# Mutations at the interface of a minibinder and an ABM domain-containing protein

The target is an ABM domain-containing protein from a Chloroflexia bacterium.

Target sequence: MAVAFVRDIPGVAPEVYDAIVAQMGLDEEPPVGLIVHAAGSFGENTWREIEVWDSREAWETFYRDRIVPAVVRVLVESVLDGPPPPEPEYMDVHDLIQ

Starting binder sequence: SLKKLIKRLKKKLKKYKKRKDPTAKKLAKIFEKIIDELEDNDNKEEIQDFLEEYREEVKAIRIAYGISSSDEVYIQVFAAIVAAEKLLEQ

All structures and binding effects described here are computed, and none has been measured.

## The middle of the binder's helix 4

The first mutant changes the binder's alanine 79 to methionine and is a poorer predicted binder than the starting design, which serves as the initial reference. Ala79 rests against the target's Val72, Val79 and Leu80. Methionine keeps the valines and reaches Val68, but leaves Leu80. The binder also shifts, bringing the start of helix 1 against the target's Glu77 while breaking the salt bridge from its own Arg8 to that residue. The site is hydrophobic, but it may have too little room for a long side chain.

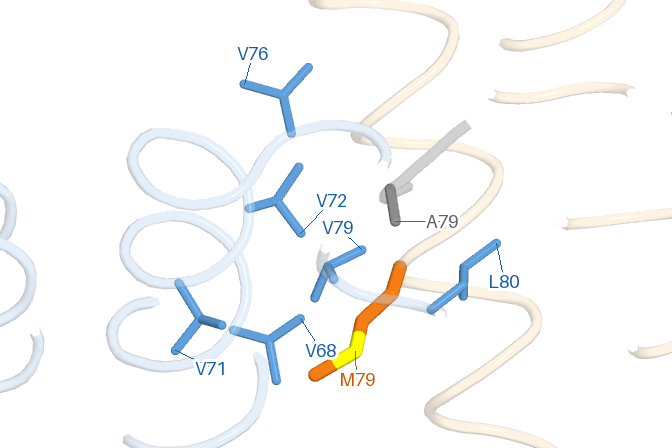
Alanine 79 to methionine beside target Val68, Val72, Val79 and Leu80, with the old side chain in gray, the new one in orange and target residues in blue. Each close-up shows one of several predicted models, with close polar atoms joined by dashes; the description keeps to bonds found in a majority of the models.

Mutating phenylalanine 78 to tyrosine, in the same helix, is computed to be favorable. The ring still lies on the target's Pro69 and now also meets Val72, although binder Val82 loses contact with target Arg73. The added hydroxyl shows no hydrogen bond to the target in this pose, so the gain may come from how the ring sits. This mutant becomes the reference.

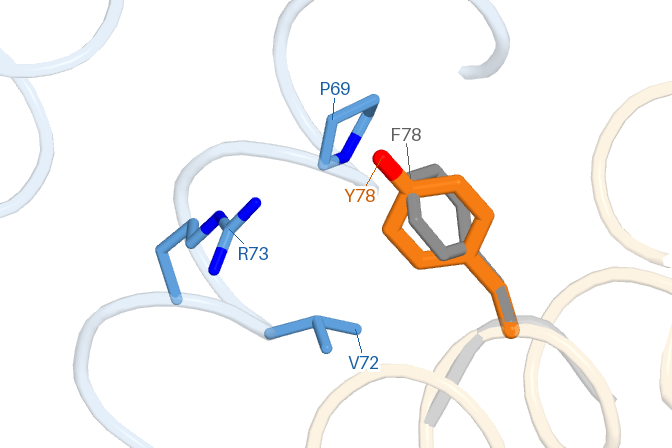
Phenylalanine 78 to tyrosine, with target Pro69, Val72 and Arg73.

With glutamine 76 to aspartate and valine 82 to leucine introduced together in helix 4, the modelled interaction gets stronger. Gln76 forms a hydrogen bond to the backbone of target Val79, whereas aspartate lies against Leu80. At position 82, the longer leucine adds the target's Pro69 to an existing contact with Val72, plausibly covering more nonpolar surface. The pose shifts as well: binder Ser1, Lys4 and Leu5 meet target Glu77, while the salt bridges from Arg8 to target Glu77 and from Arg62 to target Asp65 disappear. Neither mutation can be credited alone, and both pass into the new reference.

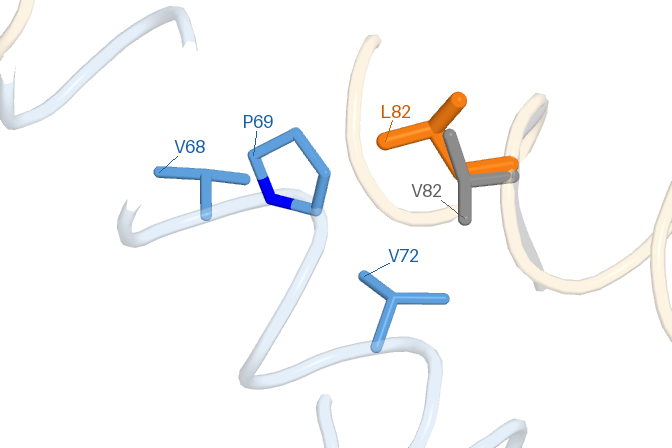
Valine 82 to leucine, with target Val68, Pro69 and Val72 and the old binder superimposed on the new pose.

## Helix 3 and the following loop

Changing serine 69 to phenylalanine, in the loop before helix 4, is expected to reduce affinity sharply. The serine touches the target's Glu60 and forms a hydrogen bond with its Arg64. Phenylalanine contacts both but cannot make that bond, and binder Arg62 ceases to pack against Arg64. A small polar group probably suits these charged neighbours better than a bulky ring. The reference keeps serine.

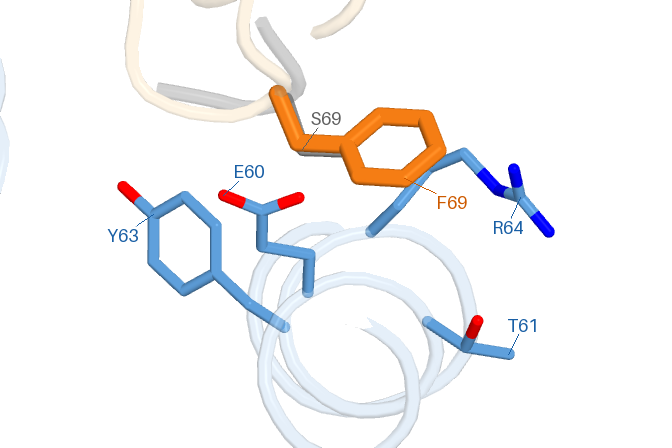
Serine 69 to phenylalanine, with target Glu60, Thr61, Tyr63 and Arg64.

The mutation of arginine 62 to asparagine, in helix 3, gives a much poorer predicted binder and is not retained. Arg62 lies against the target's Arg64, placing like charges close together. Asparagine removes that pairing and preserves the contact, which might seem helpful. Elsewhere, however, binder Lys4, Leu5 and Arg8 stop packing against target Glu77. The local contacts do not explain the result, although the distant losses suggest that position 62 influences how the whole binder sits.

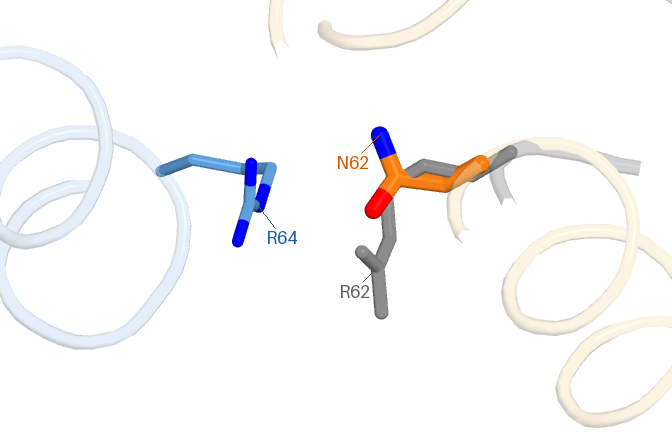
Arginine 62 to asparagine, with target Arg64 and the old binder superimposed on the new pose.

## Helix 1 and the ends of the binder

When lysine 12 is changed to methionine in helix 1, the modelled interaction gets far weaker, and the reference stands. Lys12 rests on the target's Leu80 and forms a hydrogen bond to the backbone of its Gly82. Methionine offers a similar nonpolar stem without the amino group, so losing that bond is a possible cause. The mutant cannot be placed reliably on the target, which leaves its contacts unknown.

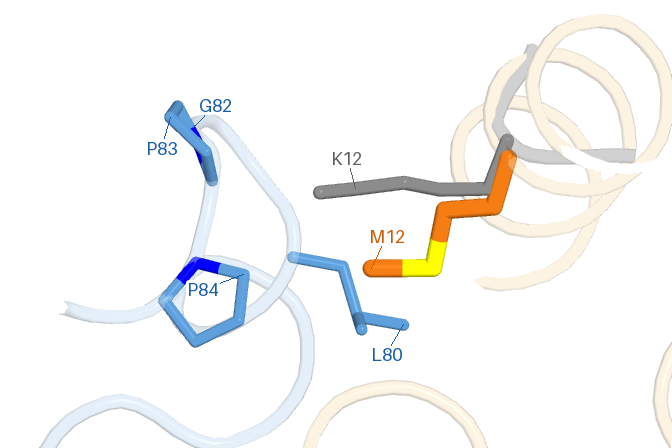
Leu80, Gly82, Pro83 and Pro84 of the target around lysine 12 to methionine, with the mutant superimposed on the earlier pose.

Leucine 9 to phenylalanine, about a turn earlier, is computed to be strongly unfavorable and is set aside. Leu9 also packs against the target's Leu80. Phenylalanine is hydrophobic too, but its broad, rigid ring may fit poorly among the side chains gathered there. This remains conjecture, because the predicted arrangement of the complex is uncertain.

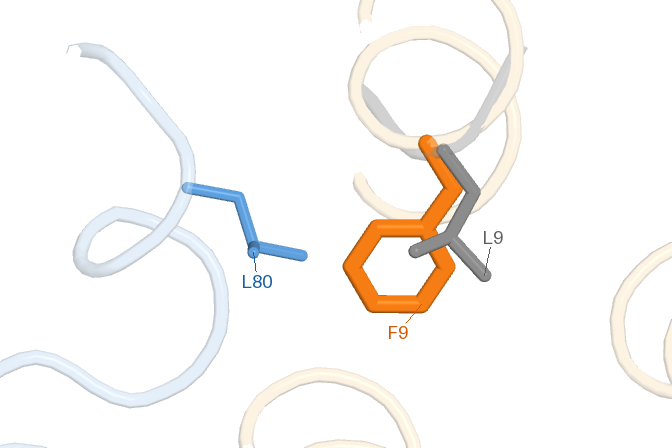
Leucine 9 to phenylalanine beside target Leu80, with the mutant superimposed on the earlier pose.

At the binder's amino terminus, serine 1 to lysine is expected to lower affinity greatly, so serine stays. Ser1 forms a backbone hydrogen bond with the target's Glu77. Lysine could in principle keep this bond and add a complementary charge, yet no dependable binding pose emerges. The contacts offer no explanation.

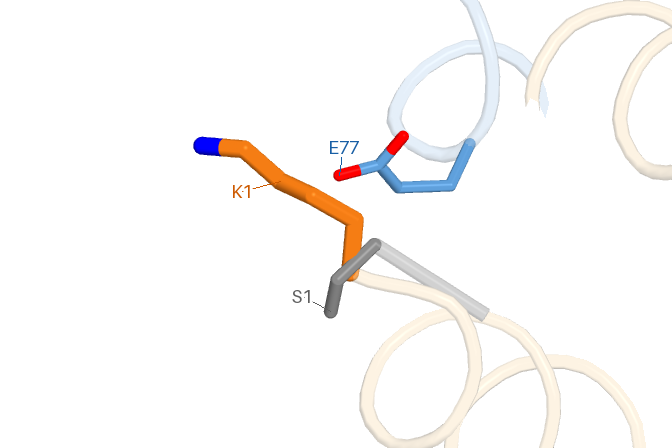
Serine 1 to lysine beside target Glu77, with the mutant superimposed on the earlier pose.

Near the other terminus, leucine 87 to glycine yields a far poorer predicted binder, leaving the reference unchanged. Leu87 packs against the target's Val76. Glycine removes the side chain needed for that contact and tends to destabilize helices, and either effect could contribute. The mutant's position on the target is too uncertain to distinguish them.

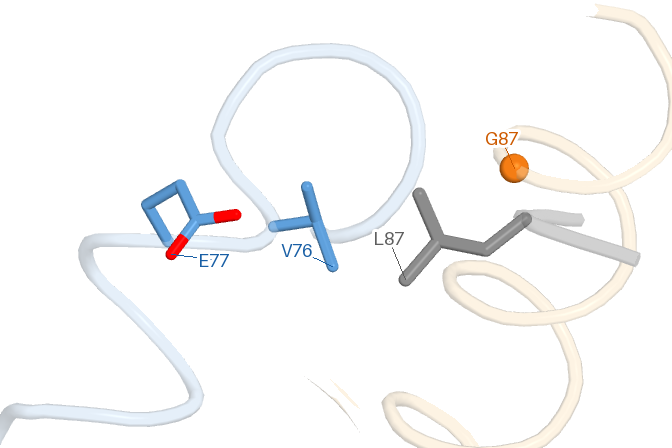
Leucine 87 to glycine, with target Val76 and Glu77.

## The surroundings of target Arg64 and Val76

The binder's arginine 62 to lysine mutation is computed to be unfavorable, though less so than asparagine, and is also dropped. Lysine keeps a positive charge near the target's Arg64 but no longer packs against it. Since asparagine keeps the packing and lysine keeps the charge, neither property alone appears sufficient. Arginine's combination of length and a flat guanidinium group, which can stack on another arginine, may be what suits this site.

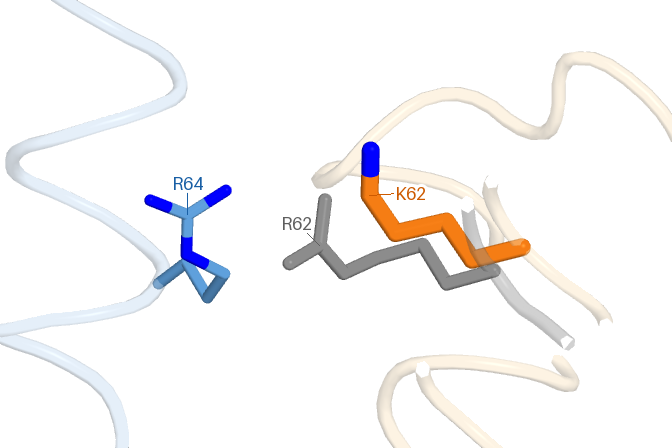
Arginine 62 to lysine, with target Arg64.

Lysine 86 to isoleucine, near the end of helix 4, is expected to enhance affinity greatly. In the reference, Lys86 touches only the target's Val76, whereas isoleucine packs against Val72, Arg73 and Val76. Binder Ala83 also gains contact with Val76, while Ala79 loosens its contact with target Val79. A branched hydrocarbon probably suits the valines and the nonpolar stem of Arg73, and it removes a positive charge from that arginine's vicinity. The mutant becomes the reference.

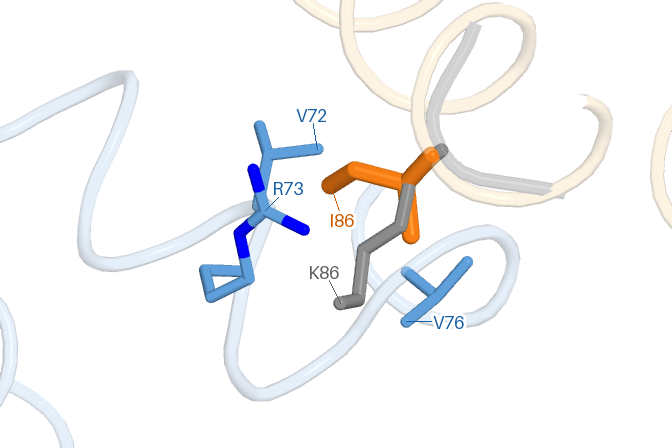
Lysine 86 to isoleucine, with target Val72, Arg73 and Val76.

Combining serine 69 to asparagine with alanine 79 to glycine makes the modelled interaction much weaker, and neither is kept. Asn69 touches the target's Glu60 and Arg64 but, like phenylalanine, lacks serine's hydrogen bond to Arg64. Ala79 only grazes target Val72, Val79 and Leu80, and glycine loses the last of these while possibly loosening helix 4. Nearby contacts rearrange: binder Ser68 gains a hydrogen bond to target Glu60, but Arg62 stops packing on target Arg64 and Ile75 leaves target Pro84. The result agrees with a preference for serine at 69, although the two mutations cannot be separated.

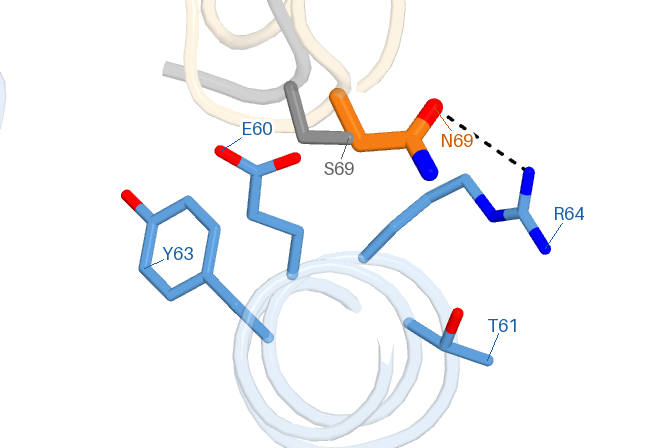
Serine 69 to asparagine, with target Glu60, Thr61, Tyr63 and Arg64.

Isoleucine 86 to valine leaves predicted affinity about the same. The shorter side chain keeps the target's Arg73 and Val76 but no longer reaches Val72. Binder Leu82 gains contact with target Val68, and Ala83 loses target Val76. Branched, nonpolar character thus seems to matter more at position 86 than the reach to Val72. The reference retains isoleucine.

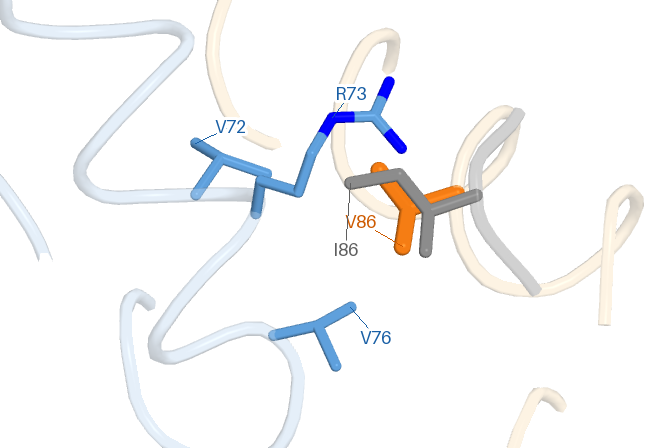
Isoleucine 86 to valine, with target Val72, Arg73 and Val76.

The pairing of leucine 5 to isoleucine with isoleucine 86 to threonine is computed to be highly unfavorable and is not adopted. Leu5, in helix 1, packs against the target's Glu77, whereas isoleucine makes no consistent contact. Thr86 keeps only target Val76. The binder shifts, and its Ser1 and Lys4 leave Glu77, although Arg8 regains its salt bridge there. Threonine resembles the tolerated valine in shape, so its polar hydroxyl may be a liability, but the mutation at position 5 could equally be responsible.

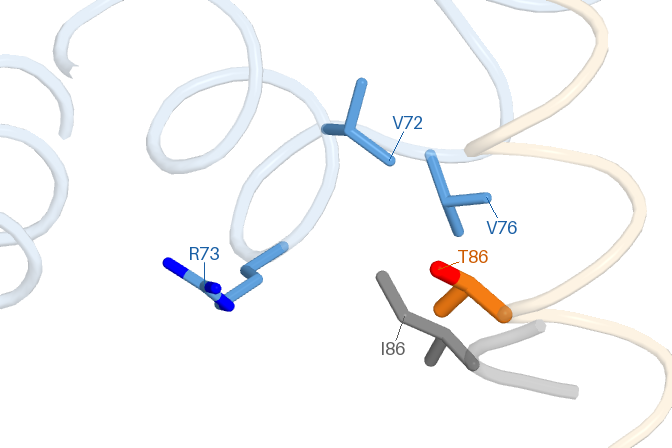
Isoleucine 86 to threonine, with target Val72, Arg73 and Val76.

## Contacts with target Glu77 and Val68

With the binder's leucine 5 changed to tryptophan, the modelled interaction gets far weaker, so leucine remains. The large ring packs against the target's Val79 and Leu80 instead of Glu77. Binder Lys4 and Arg8 also stop packing on Glu77, and Ala83 leaves target Val76. The new hydrophobic contacts apparently do not make up for these losses. Both replacements at position 5 give up Glu77, suggesting that leucine's particular shape helps seat helix 1.

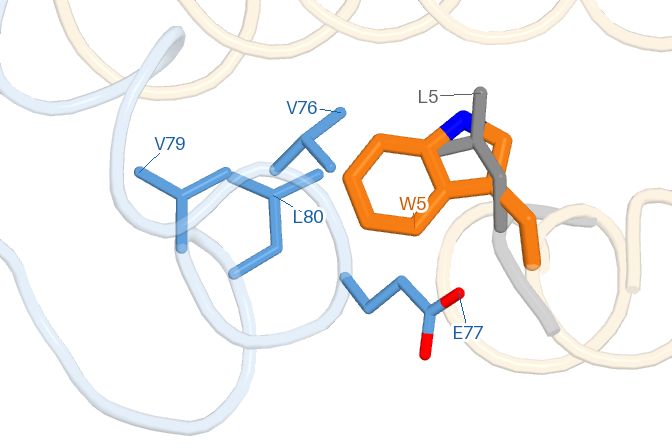
Leucine 5 to tryptophan, with target Val76, Glu77, Val79 and Leu80.

Reverting tyrosine 78 to phenylalanine is expected to reduce affinity considerably, and the reference is unchanged. In the current pose, Tyr78 packs against the target's Arg64 and Val68 and forms a hydrogen bond to the backbone of Arg64. Phenylalanine keeps the packing and adds Pro69, but loses the bond. Because the side chains differ only by a hydroxyl, that bond is the likely source of tyrosine's advantage here, even though it was absent when tyrosine was first introduced.

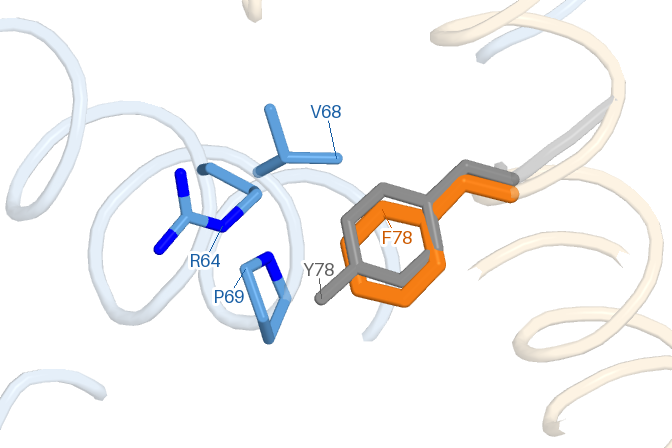
Tyrosine 78 to phenylalanine, with target Arg64, Val68 and Pro69.

Tyrosine 78 to leucine produces a much poorer predicted binder and is not carried forward. Leucine touches the target's Val68 but neither packs against Arg64 nor bonds to its backbone, and binder Ala83 loses target Val76. Together with the phenylalanine result, this suggests that hydrophobicity alone is insufficient at position 78.

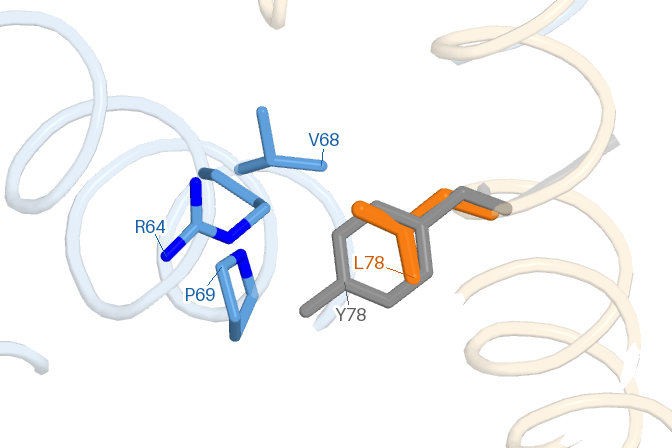
Tyrosine 78 to leucine, with target Arg64, Val68 and Pro69.

## What the target asks of a binder

The best design carries glutamine 76 to aspartate, phenylalanine 78 to tyrosine, valine 82 to leucine and lysine 86 to isoleucine. It is a far better predicted binder than the starting design, and its interface is modelled with confidence.

Final binder sequence: SLKKLIKRLKKKLKKYKKRKDPTAKKLAKIFEKIIDELEDNDNKEEIQDFLEEYREEVKAIRIAYGISSSDEVYIDVYAAILAAEILLEQ

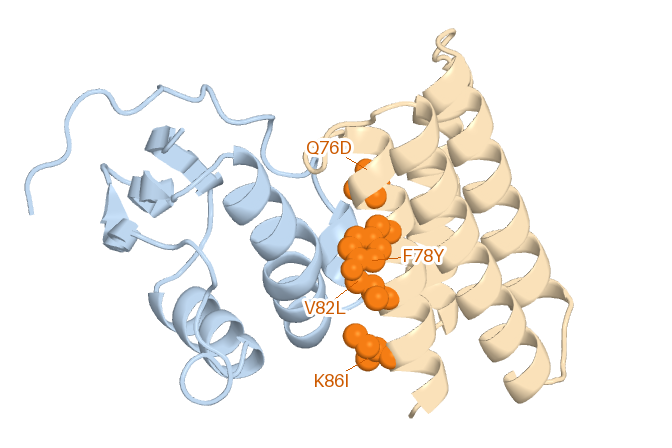
The whole final complex, with the target in pale blue, the binder in pale orange and the side chains that differ from the start as orange spheres.

The predictions favor a helix 4 that covers the target's Pro69, Val72 and Val76 with aliphatic side chains: isoleucine or valine at binder position 86, leucine at 87, and leucine at 82, whose benefit is seen only together with Asp76. Position 79 appears best left as a small alanine.

Around the target's Arg64, the predictions favor precisely placed polar groups. Binder Tyr78 bonds to its backbone, Ser69 supplies another hydrogen bond, and Arg62 is preferred despite the like charge. Along helix 1, they favor keeping Ser1 and Leu5 at the target's Glu77 and Leu9 and Lys12 at its Leu80, with the lysine reaching the backbone of Gly82.

The changes to avoid, according to these predictions, are added bulk at binder positions 1, 5, 9, 69 and 79, a positive charge at 86, glycine at 87, shorter replacements for Arg62, and nonpolar substitutes for the hydrogen-bonding side chains at 12, 69 and 78.